# A minibinder against a surface-adhesin protein E-like domain

The binder covers a mixed surface of its target: a stretch of exposed strand, a short helix just before it, and the neighbouring loops and strands, with charged side chains scattered among nonpolar ones. The target is a surface-adhesin protein E-like domain-containing protein from a Gemmatimonadaceae bacterium, and the sequence shown may be a single domain of it. The 76-residue binder meets it with an acidic N-terminal strand and two helices.

None of these binders has been made or assayed, so every structure and every effect on binding is a prediction.

Target: MTRSILLVLAGGVAGLASAPADAQPAWPVILRNANVTVALDTAAAKRNADGSYLTVTRWDYASLHALESRRPYMSMTQTALVRCAPVRIKRLNESFYAANGAVVGEGTPPHPRDVQYMTWDRLKTGSDGSRAMSQVCALLTRRERRR

Starting binder: DDDDEEEVDDDGESELDRRIRRYYRYYWKLRFKLPRLAKKLHKLFRKLFESPDPDAILDEIARALEKEAGIDLSPQ

The predicted pose of the binder on its target:
Amino acid sequence: MTRSILLVLAGGVAGLASAPADAQPAWPVILRNANVTVALDTAAAKRNADGSYLTVTRWDYASLHALESRRPYMSMTQTALVRCAPVRIKRLNESFYAANGAVVGEGTPPHPRDVQYMTWDRLKTGSDGSRAMSQVCALLTRRERRR
Amino acid sequence: DDDDEEEVDDDGESELDRRIRRYYRYYWKLRFKLPRLAKKLHKLFRKLFESPDPDAILDEIARALEKEAGIDLSPQ
């Protein structure tokens, strides 16, 4: 008699089409060269009261890198505080991944009270780190000025 | 970056806080090289901020850094 009775209810789900699929957090590429592609999680980026930025970046390397344990990795995720003008960094956490995505090194995040005792580091001029953090600063300070 | 340089700080810091920052920098540099020591130091730093005797905890941290990482913590 009837085997397809449920298709009438499909019309009731039309409201789901109102959710924009492209509302996902953005990870714009901020640096791309022969060695590395770096992307910033702009949704996670946050300005602190002292003017520094909490940042999350993804680093995808063109060639194998190795931890001091000699385990190879092809990518990492870094959580850092970034001070701009001049550019300085506190690396809060790093996680390292093999080419297949397996974790090969993982840091323990500092307790929030410990962060005050971490040093602000100057990045080596001309390094990919220096270039990437300059782009982070350019993006995030520009975003603030549009307010 | 393994070539990063420490920013020079102002002189307004207490001697206790200066000692904490010095040891924390060694701990942070070794965290992937000596992961078992890093885990031990993490716990000691957590105790430090709850302790009525922070100098005793710092002495434990110093001994661990000297004995297990071979770091010379002689007075500056």

Each mutant is built from and compared with the parent, the best design up to that point. Substitutions always refer to the binder, and they carry forward only when a mutant becomes the parent.

## Y24R and R31W

The Y24R/R31W mutant is expected to be a far weaker binder than the parent. In the binder's first helix, Tyr24 hydrogen-bonds to target Asp114 and rests against target Tyr117 and Met118, while Arg31 forms a salt bridge with target Glu94. The mutant gives up both the ring at 24 and the charge at 31, and no reliable complex emerges. Either loss could be responsible.

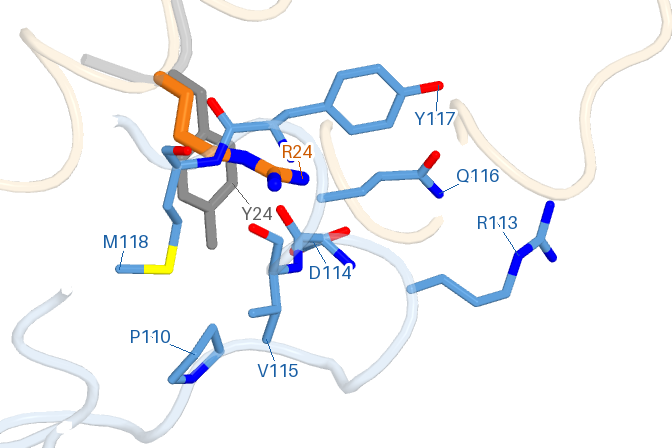
Y24R laid onto the parent's pose near target Asp114, Tyr117 and Met118, with the old side chain gray, the new one orange and target residues blue. Here and below, any dashes link polar atoms that lie close in one sampled model; the text counts only contacts that most of the models share.

## Y24D

Y24D alone is expected to give a much weaker binder, with no dependable pose. Aspartate is too short to cover target Tyr117 and Met118 as the ring does, and it would bring a negative charge toward target Asp114. Lost packing and repulsion are both plausible causes.

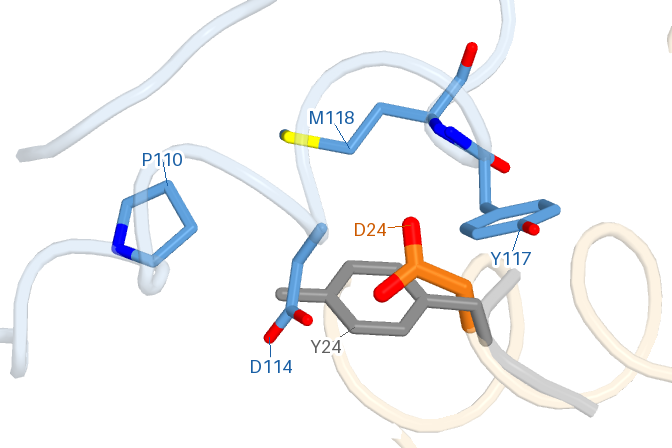
Y24D laid onto the parent's pose, with target Pro110, Asp114, Tyr117 and Met118.

## D17N

With D17N, the design is expected to be a weaker binder. Asp17, in the binder's first helix, touches target Tyr117 and hydrogen-bonds to it. Asparagine keeps the contact but loses the bond, probably because a neutral amide accepts a hydrogen bond from the tyrosine hydroxyl less well than a carboxylate.

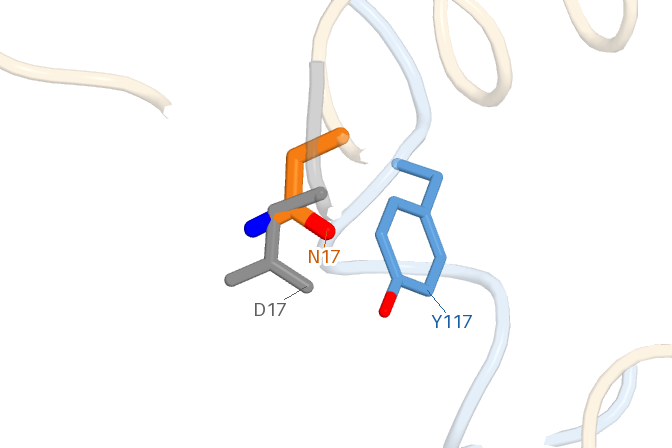
D17N beside target Tyr117.

## R31Y

R31Y is expected to make a far weaker binder. Tyrosine cannot replace the salt bridge from binder Arg31 to target Glu94, and the mutant has no convincing placement on the target. Since nothing else changes, position 31 matters in its own right, most likely through its charge.

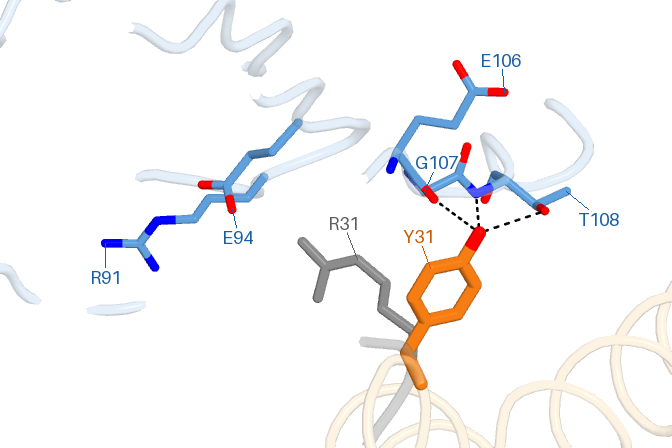
R31Y with target Arg91, Glu94, Glu106, Gly107 and Thr108.

## E5A and F49L

Together, E5A and F49L yield what is expected to be a much weaker binder. Glu5 in the binder's strand holds target Arg122 through both a backbone hydrogen bond and a salt bridge, whereas Ala5 only grazes target Thr119. In the second helix, Phe49 lies against target Arg113, Asp114 and Tyr117, but the smaller leucine reaches only Arg113.

The backbone bond from binder Glu7 to target Trp120 also goes, although binder Arg21 gains a hydrogen bond to the backbone of target Gln116. Both sites lose contacts, so the blame cannot be divided.

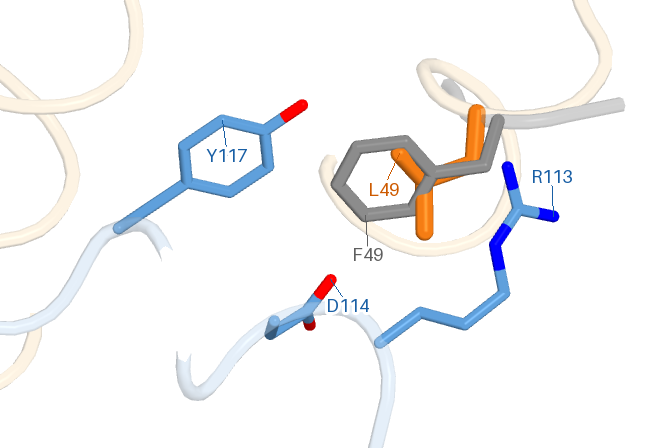
F49L with target Arg113, Asp114 and Tyr117.

## D3E and D11E

The D3E/D11E mutant is expected to be about as strong a binder as the parent. Both substitutions lengthen an acidic loop residue. Binder Asp3 leans on target Lys124, which Glu3 only brushes, and position 11 has no lasting target contact in either form. Binder Arg21 adds hydrogen bonds to the backbone of target Gln116 and Met118, without a net benefit.

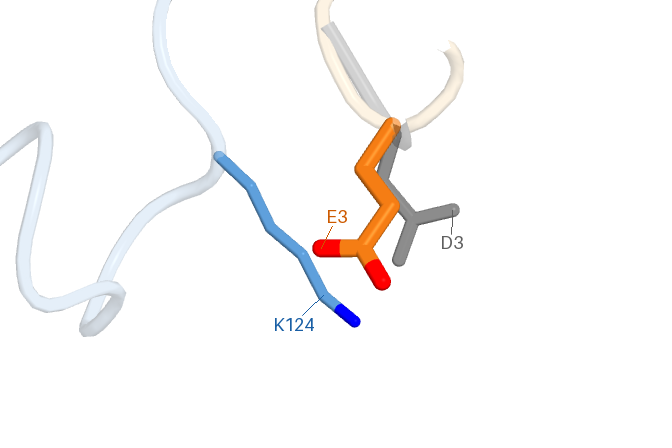
D3E beside target Lys124.

## E7K and Y24H

A weaker binder is expected from E7K with Y24H. Glu7 in the binder's strand forms salt bridges with target Arg83 and Arg88 and a backbone bond to target Trp120. Lys7, presumably repelled by the arginines, makes no steady contact, and neighbouring binder Glu5 and Glu6 lose their hold on target Arg122 and Thr119.

Binder His24 still lies against target Asp114, Tyr117 and Met118, though without the hydrogen bond. A smaller ring thus seems able to occupy the site, but its cost cannot be separated from the charge reversal.

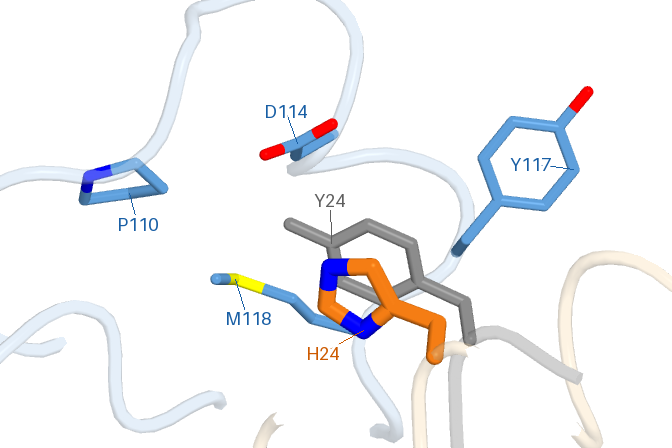
Y24H with target Pro110, Asp114, Tyr117 and Met118.

## E6G and R31L

Combining E6G with R31L is expected to produce a far weaker binder, and the complex cannot be modelled with confidence. Glycine removes the side chain that meets target Thr119 and may loosen the binder's strand. Leucine cannot form the salt bridge to target Glu94, a loss that could be enough by itself, judging from R31Y.

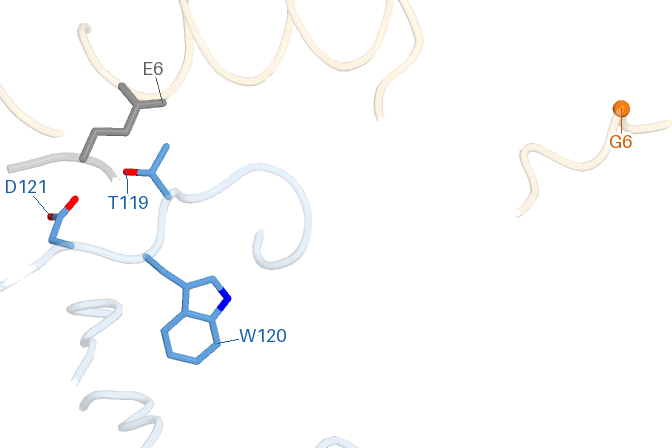
E6G laid onto the parent's pose, with target Thr119, Trp120 and Asp121.

## D1E and D3V

The D1E/D3V mutant is expected to be a stronger binder, and it becomes the parent. At the binder's N-terminus, Asp1 scarcely reaches target Arg91, while the longer Glu1 lies against it and forms a salt bridge. Position 3 moves from target Lys124 to target Asp121, where a neutral valine avoids placing acid against acid.

Binder Asp2 gains a backbone hydrogen bond to target Lys124, and binder Asp4 gains a backbone bond and a salt bridge to target Arg122. This longer strand pairing may explain the improvement, outweighing losses such as the hydrogen bond from binder Tyr24 to target Asp114. Neither substitution can be credited alone.

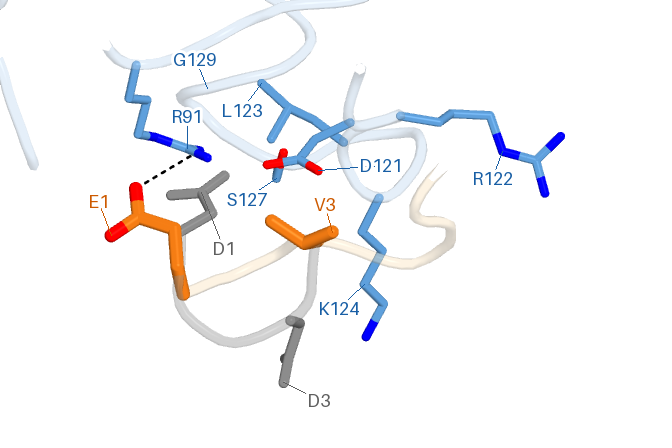
D1E and D3V with target Arg91, Asp121, Arg122 and Lys124.

## V3E and E6P

V3E with E6P is expected to make neither a stronger nor a weaker binder. Binder Glu3 returns to target Lys124, and Pro6 keeps the contact with target Thr119 while removing a negative charge near target Asp121. Binder Asp4 swings toward target Arg91 and Asp121, and the backbone bonds from binder Asp2 and Asp4 disappear. Gains and losses may cancel, which suggests that this end of the binder has more than one workable arrangement.

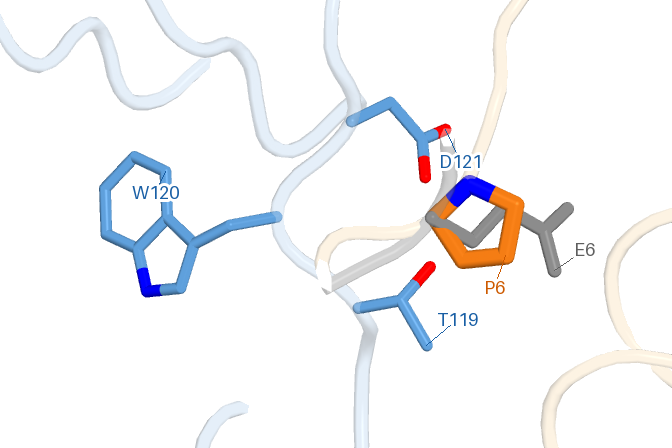
E6P with target Thr119, Trp120 and Asp121.

## D4Y and R31N

The mutant carrying D4Y and R31N is expected to be a much weaker binder. Binder Tyr4 keeps the backbone bond to target Arg122 and the contact with target Lys124, but not the salt bridge, and binder Glu5 lets go of Arg122 altogether. Binder Asn31 hydrogen-bonds to the backbone of target Thr108 instead of pairing with target Glu94. Charge pairs are lost in both regions, and the new neutral bond apparently does not compensate.

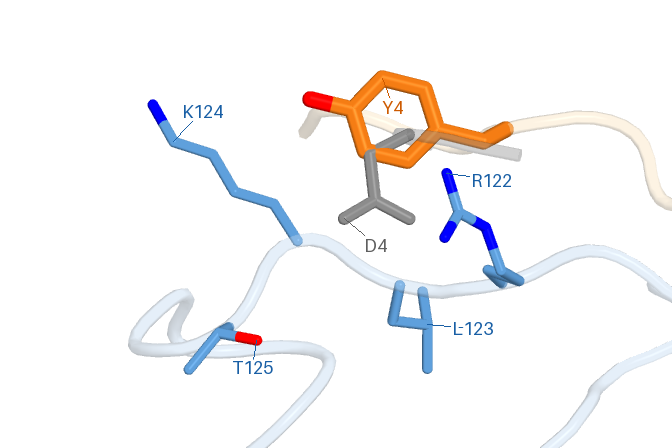
D4Y with target Arg122, Leu123, Lys124 and Thr125.

## D2N and E5A

D2N plus E5A is expected to give a weaker binder. Both positions keep their backbone bonds, to target Lys124 and Arg122 respectively. However, binder Asn2 loses the contact with target Ser127, and Ala5 can neither lie along Arg122 nor pair with its charge. Binder Asp9 and His42 also lose contacts with target Trp120 and Thr108. Backbone pairing seems to need support from the acidic side chains.

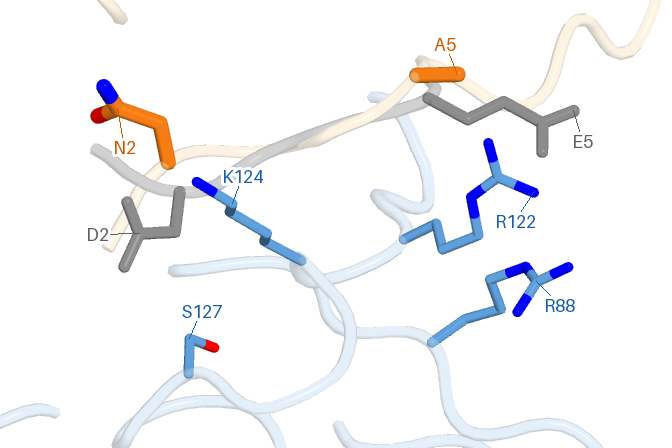
D2N and E5A with target Arg88, Arg122, Lys124 and Ser127.

## D4Q and E5Q

With D4Q and E5Q, a weaker binder is expected. Binder Asp4 and Glu5 both form salt bridges with target Arg122. Gln4 retains only its backbone bond to that residue, and Gln5 makes just a glancing contact with target Asp121. Glutamine is polar and close to glutamate in size, so the missing charges are the likeliest cause.

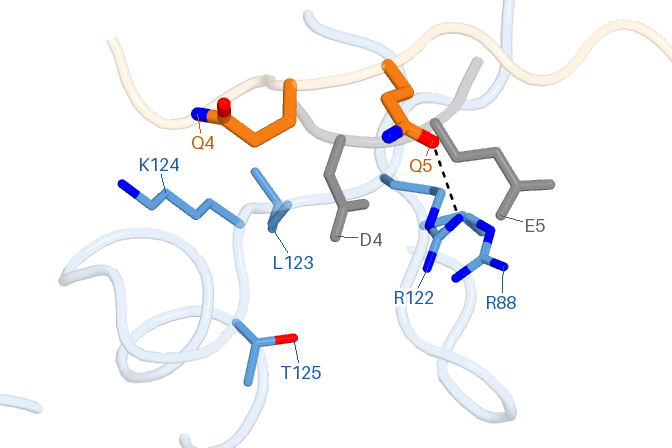
D4Q and E5Q with target Arg88, Arg122, Leu123 and Lys124.

## Y24K

The Y24K mutant is expected to be a far weaker binder, and it finds no trustworthy pose. In this parent, binder Tyr24 lies against target Asp114, Tyr117 and Met118 without a hydrogen bond. Lysine could in principle pair with Asp114, yet it fares as poorly as aspartate. Since only histidine has preserved a pose, the site probably needs a flat ring more than a charge of either sign.

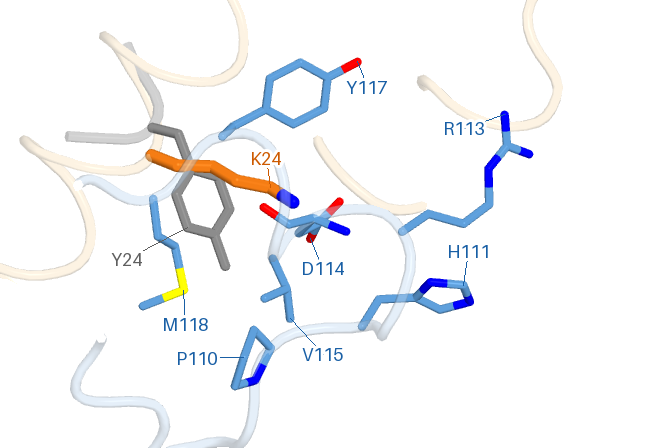
Y24K laid onto the parent's pose, with target Asp114, Tyr117 and Met118.

## R21M and F32Y

R21M and F32Y together are expected to make a much weaker binder. In the binder's first helix, Met21 keeps the contact with target Tyr117 and adds target Thr119. Phe32 sits against target Glu94, Phe96, Glu106 and Gly107, and Tyr32 keeps most of this packing while hydrogen-bonding to the backbone of Glu94 and Gly107.

The pose shifts, however. Binder Asp4 loses its salt bridge and Glu5 its backbone bond to target Arg122, which now pairs with binder Glu7. Accommodating the hydroxyl may displace the binder, but the loss of Arg21 could equally be responsible.

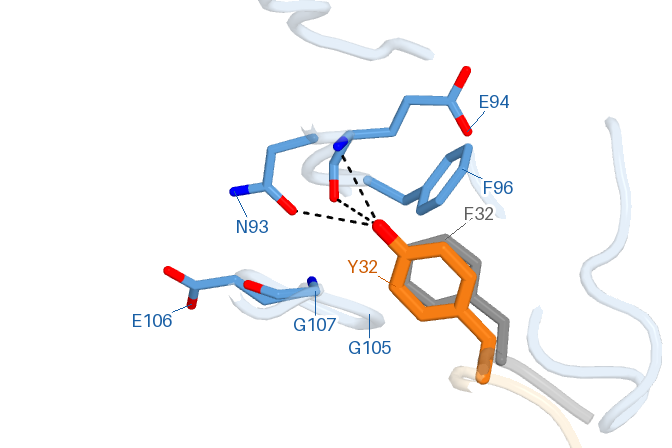
F32Y with target Glu94, Phe96, Glu106 and Gly107.

## K33R

K33R is expected to leave the design about as strong a binder as before. Lys33 in the binder's first helix touches target Glu68, and arginine adds a salt bridge to it. The lack of benefit may reflect competition from water, which often makes exposed charge pairs worth little.

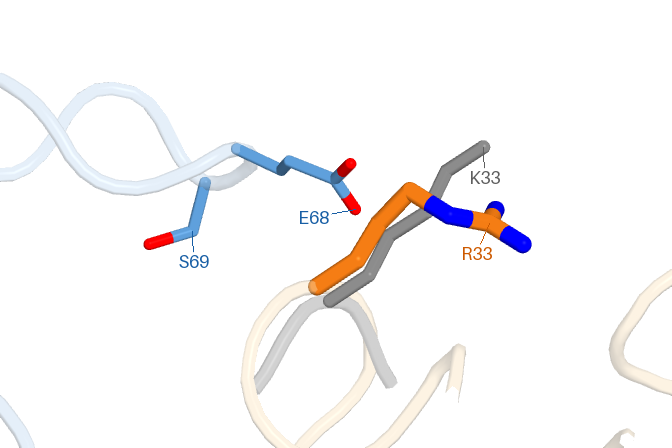
K33R beside target Glu68 and Ser69.

## E6I

E6I is expected to result in a weaker binder. Isoleucine keeps the binder strand's contact with target Thr119 and removes the like charge near target Asp121, and binder Tyr24 regains its bond to target Asp114. Against that, binder Asp4 loses its salt bridge to target Arg122, and binder Asp9 its hydrogen bond to target Trp120. The contacts at position 6 do not explain the outcome, so the cost may lie in these neighbours.

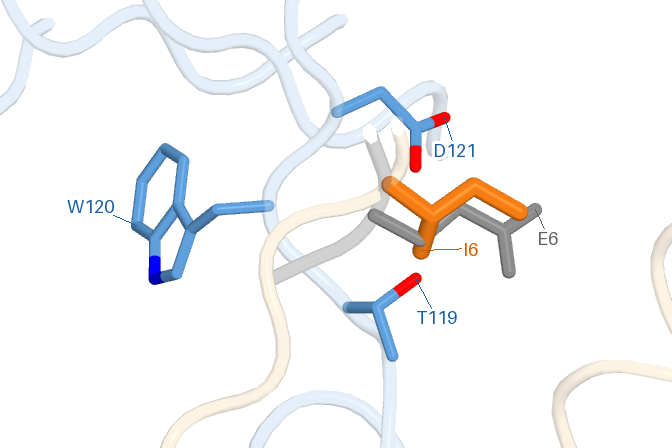
E6I with target Thr119, Trp120 and Asp121.

## E7Q

The E7Q mutant is expected to be a weaker binder. In the parent, binder Glu7 forms a salt bridge with target Arg88 and a backbone bond to target Trp120. Gln7 has no persistent contact, and binder Asp4 and Glu5 lose part of their grip on target Arg122. Lysine here also comes with a loosened strand, suggesting that the negative charge helps hold the whole segment in place.

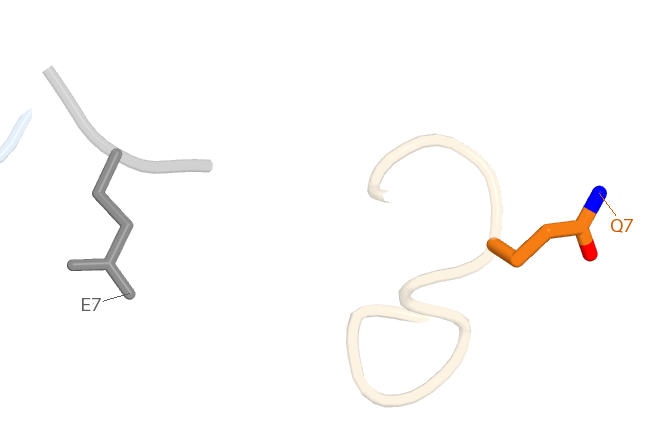
E7Q, with the parent laid onto the mutant's pose and no target residue near enough to draw.

## F49Y

With F49Y, the design is expected to be a stronger binder, and this mutant becomes the parent. Phe49 in the binder's second helix rests on target Arg113 and Tyr117. Tyrosine keeps these contacts, extends to target His111 and Asp114, and hydrogen-bonds to Asp114, with a backbone hydrogen bond to Arg113 as well.

Binder Tyr24 also recovers its bond to target Asp114, while binder Trp28 loses its bond to the backbone of target Arg91. The gain plausibly comes from keeping a full ring and adding a hydroxyl within reach of a carboxylate.

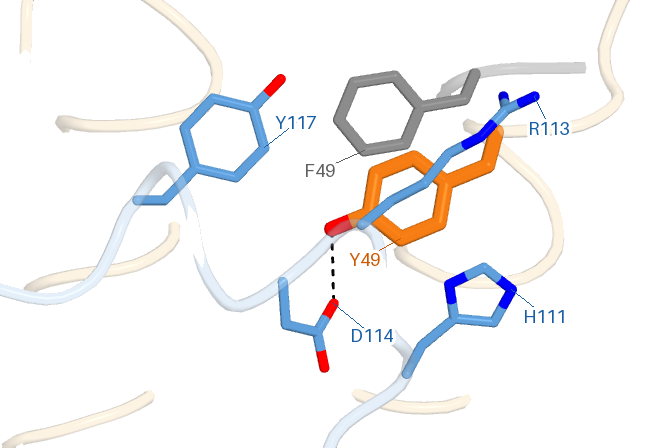
F49Y with target His111, Arg113, Asp114 and Tyr117.

## The resulting design

The best design overall carries D1E, D3V and F49Y. It is expected to be a far stronger binder than the starting design, and its interface is modelled with confidence.

Final binder: EDVDEEEVDDDGESELDRRIRRYYRYYWKLRFKLPRLAKKLHKLFRKLYESPDPDAILDEIARALEKEAGIDLSPQ

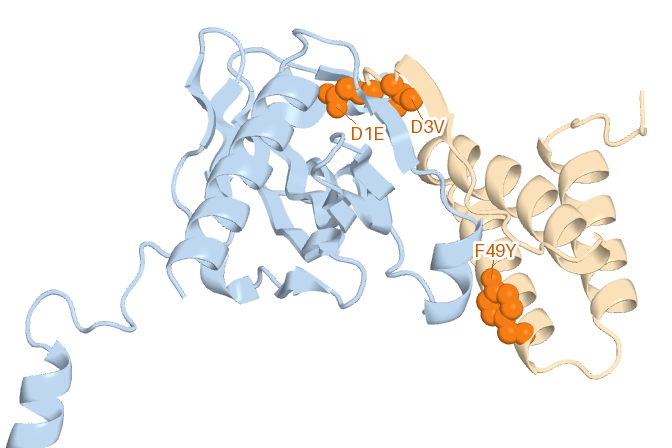
The whole final complex, with the target pale blue, the binder pale orange and the side chains that differ from the start as orange spheres.

## What the target wants from a binder

The predictions favor an acidic strand paired with the backbone of target Trp120, Arg122 and Lys124. Binder Asp4 and Glu5 engage target Arg122, and binder Glu7 pairs with target Arg83 or Arg88. Glu1 and Val3 help as a pair, although position 3 is tolerant and Glu1 makes no steady contact in the final model.

Around target Asp114 and Tyr117, they favor tyrosines at binder positions 24 and 49 and aspartate at 17. Binder Arg31 appears to be a key partner for target Glu94. Nearby, binder Trp28 covers target Arg91, Leu92 and Met118, and binder Phe32 meets target Phe96, though neither is tested alone.

The predictions argue against a charged residue at binder position 24, an uncharged one at 31, isoleucine at 6, and neutralizing the acids at 7, at 17, or at 4 and 5 together. An added hydrogen bond or salt bridge is no guarantee of improvement, especially when the strand loses its hold on target Arg122.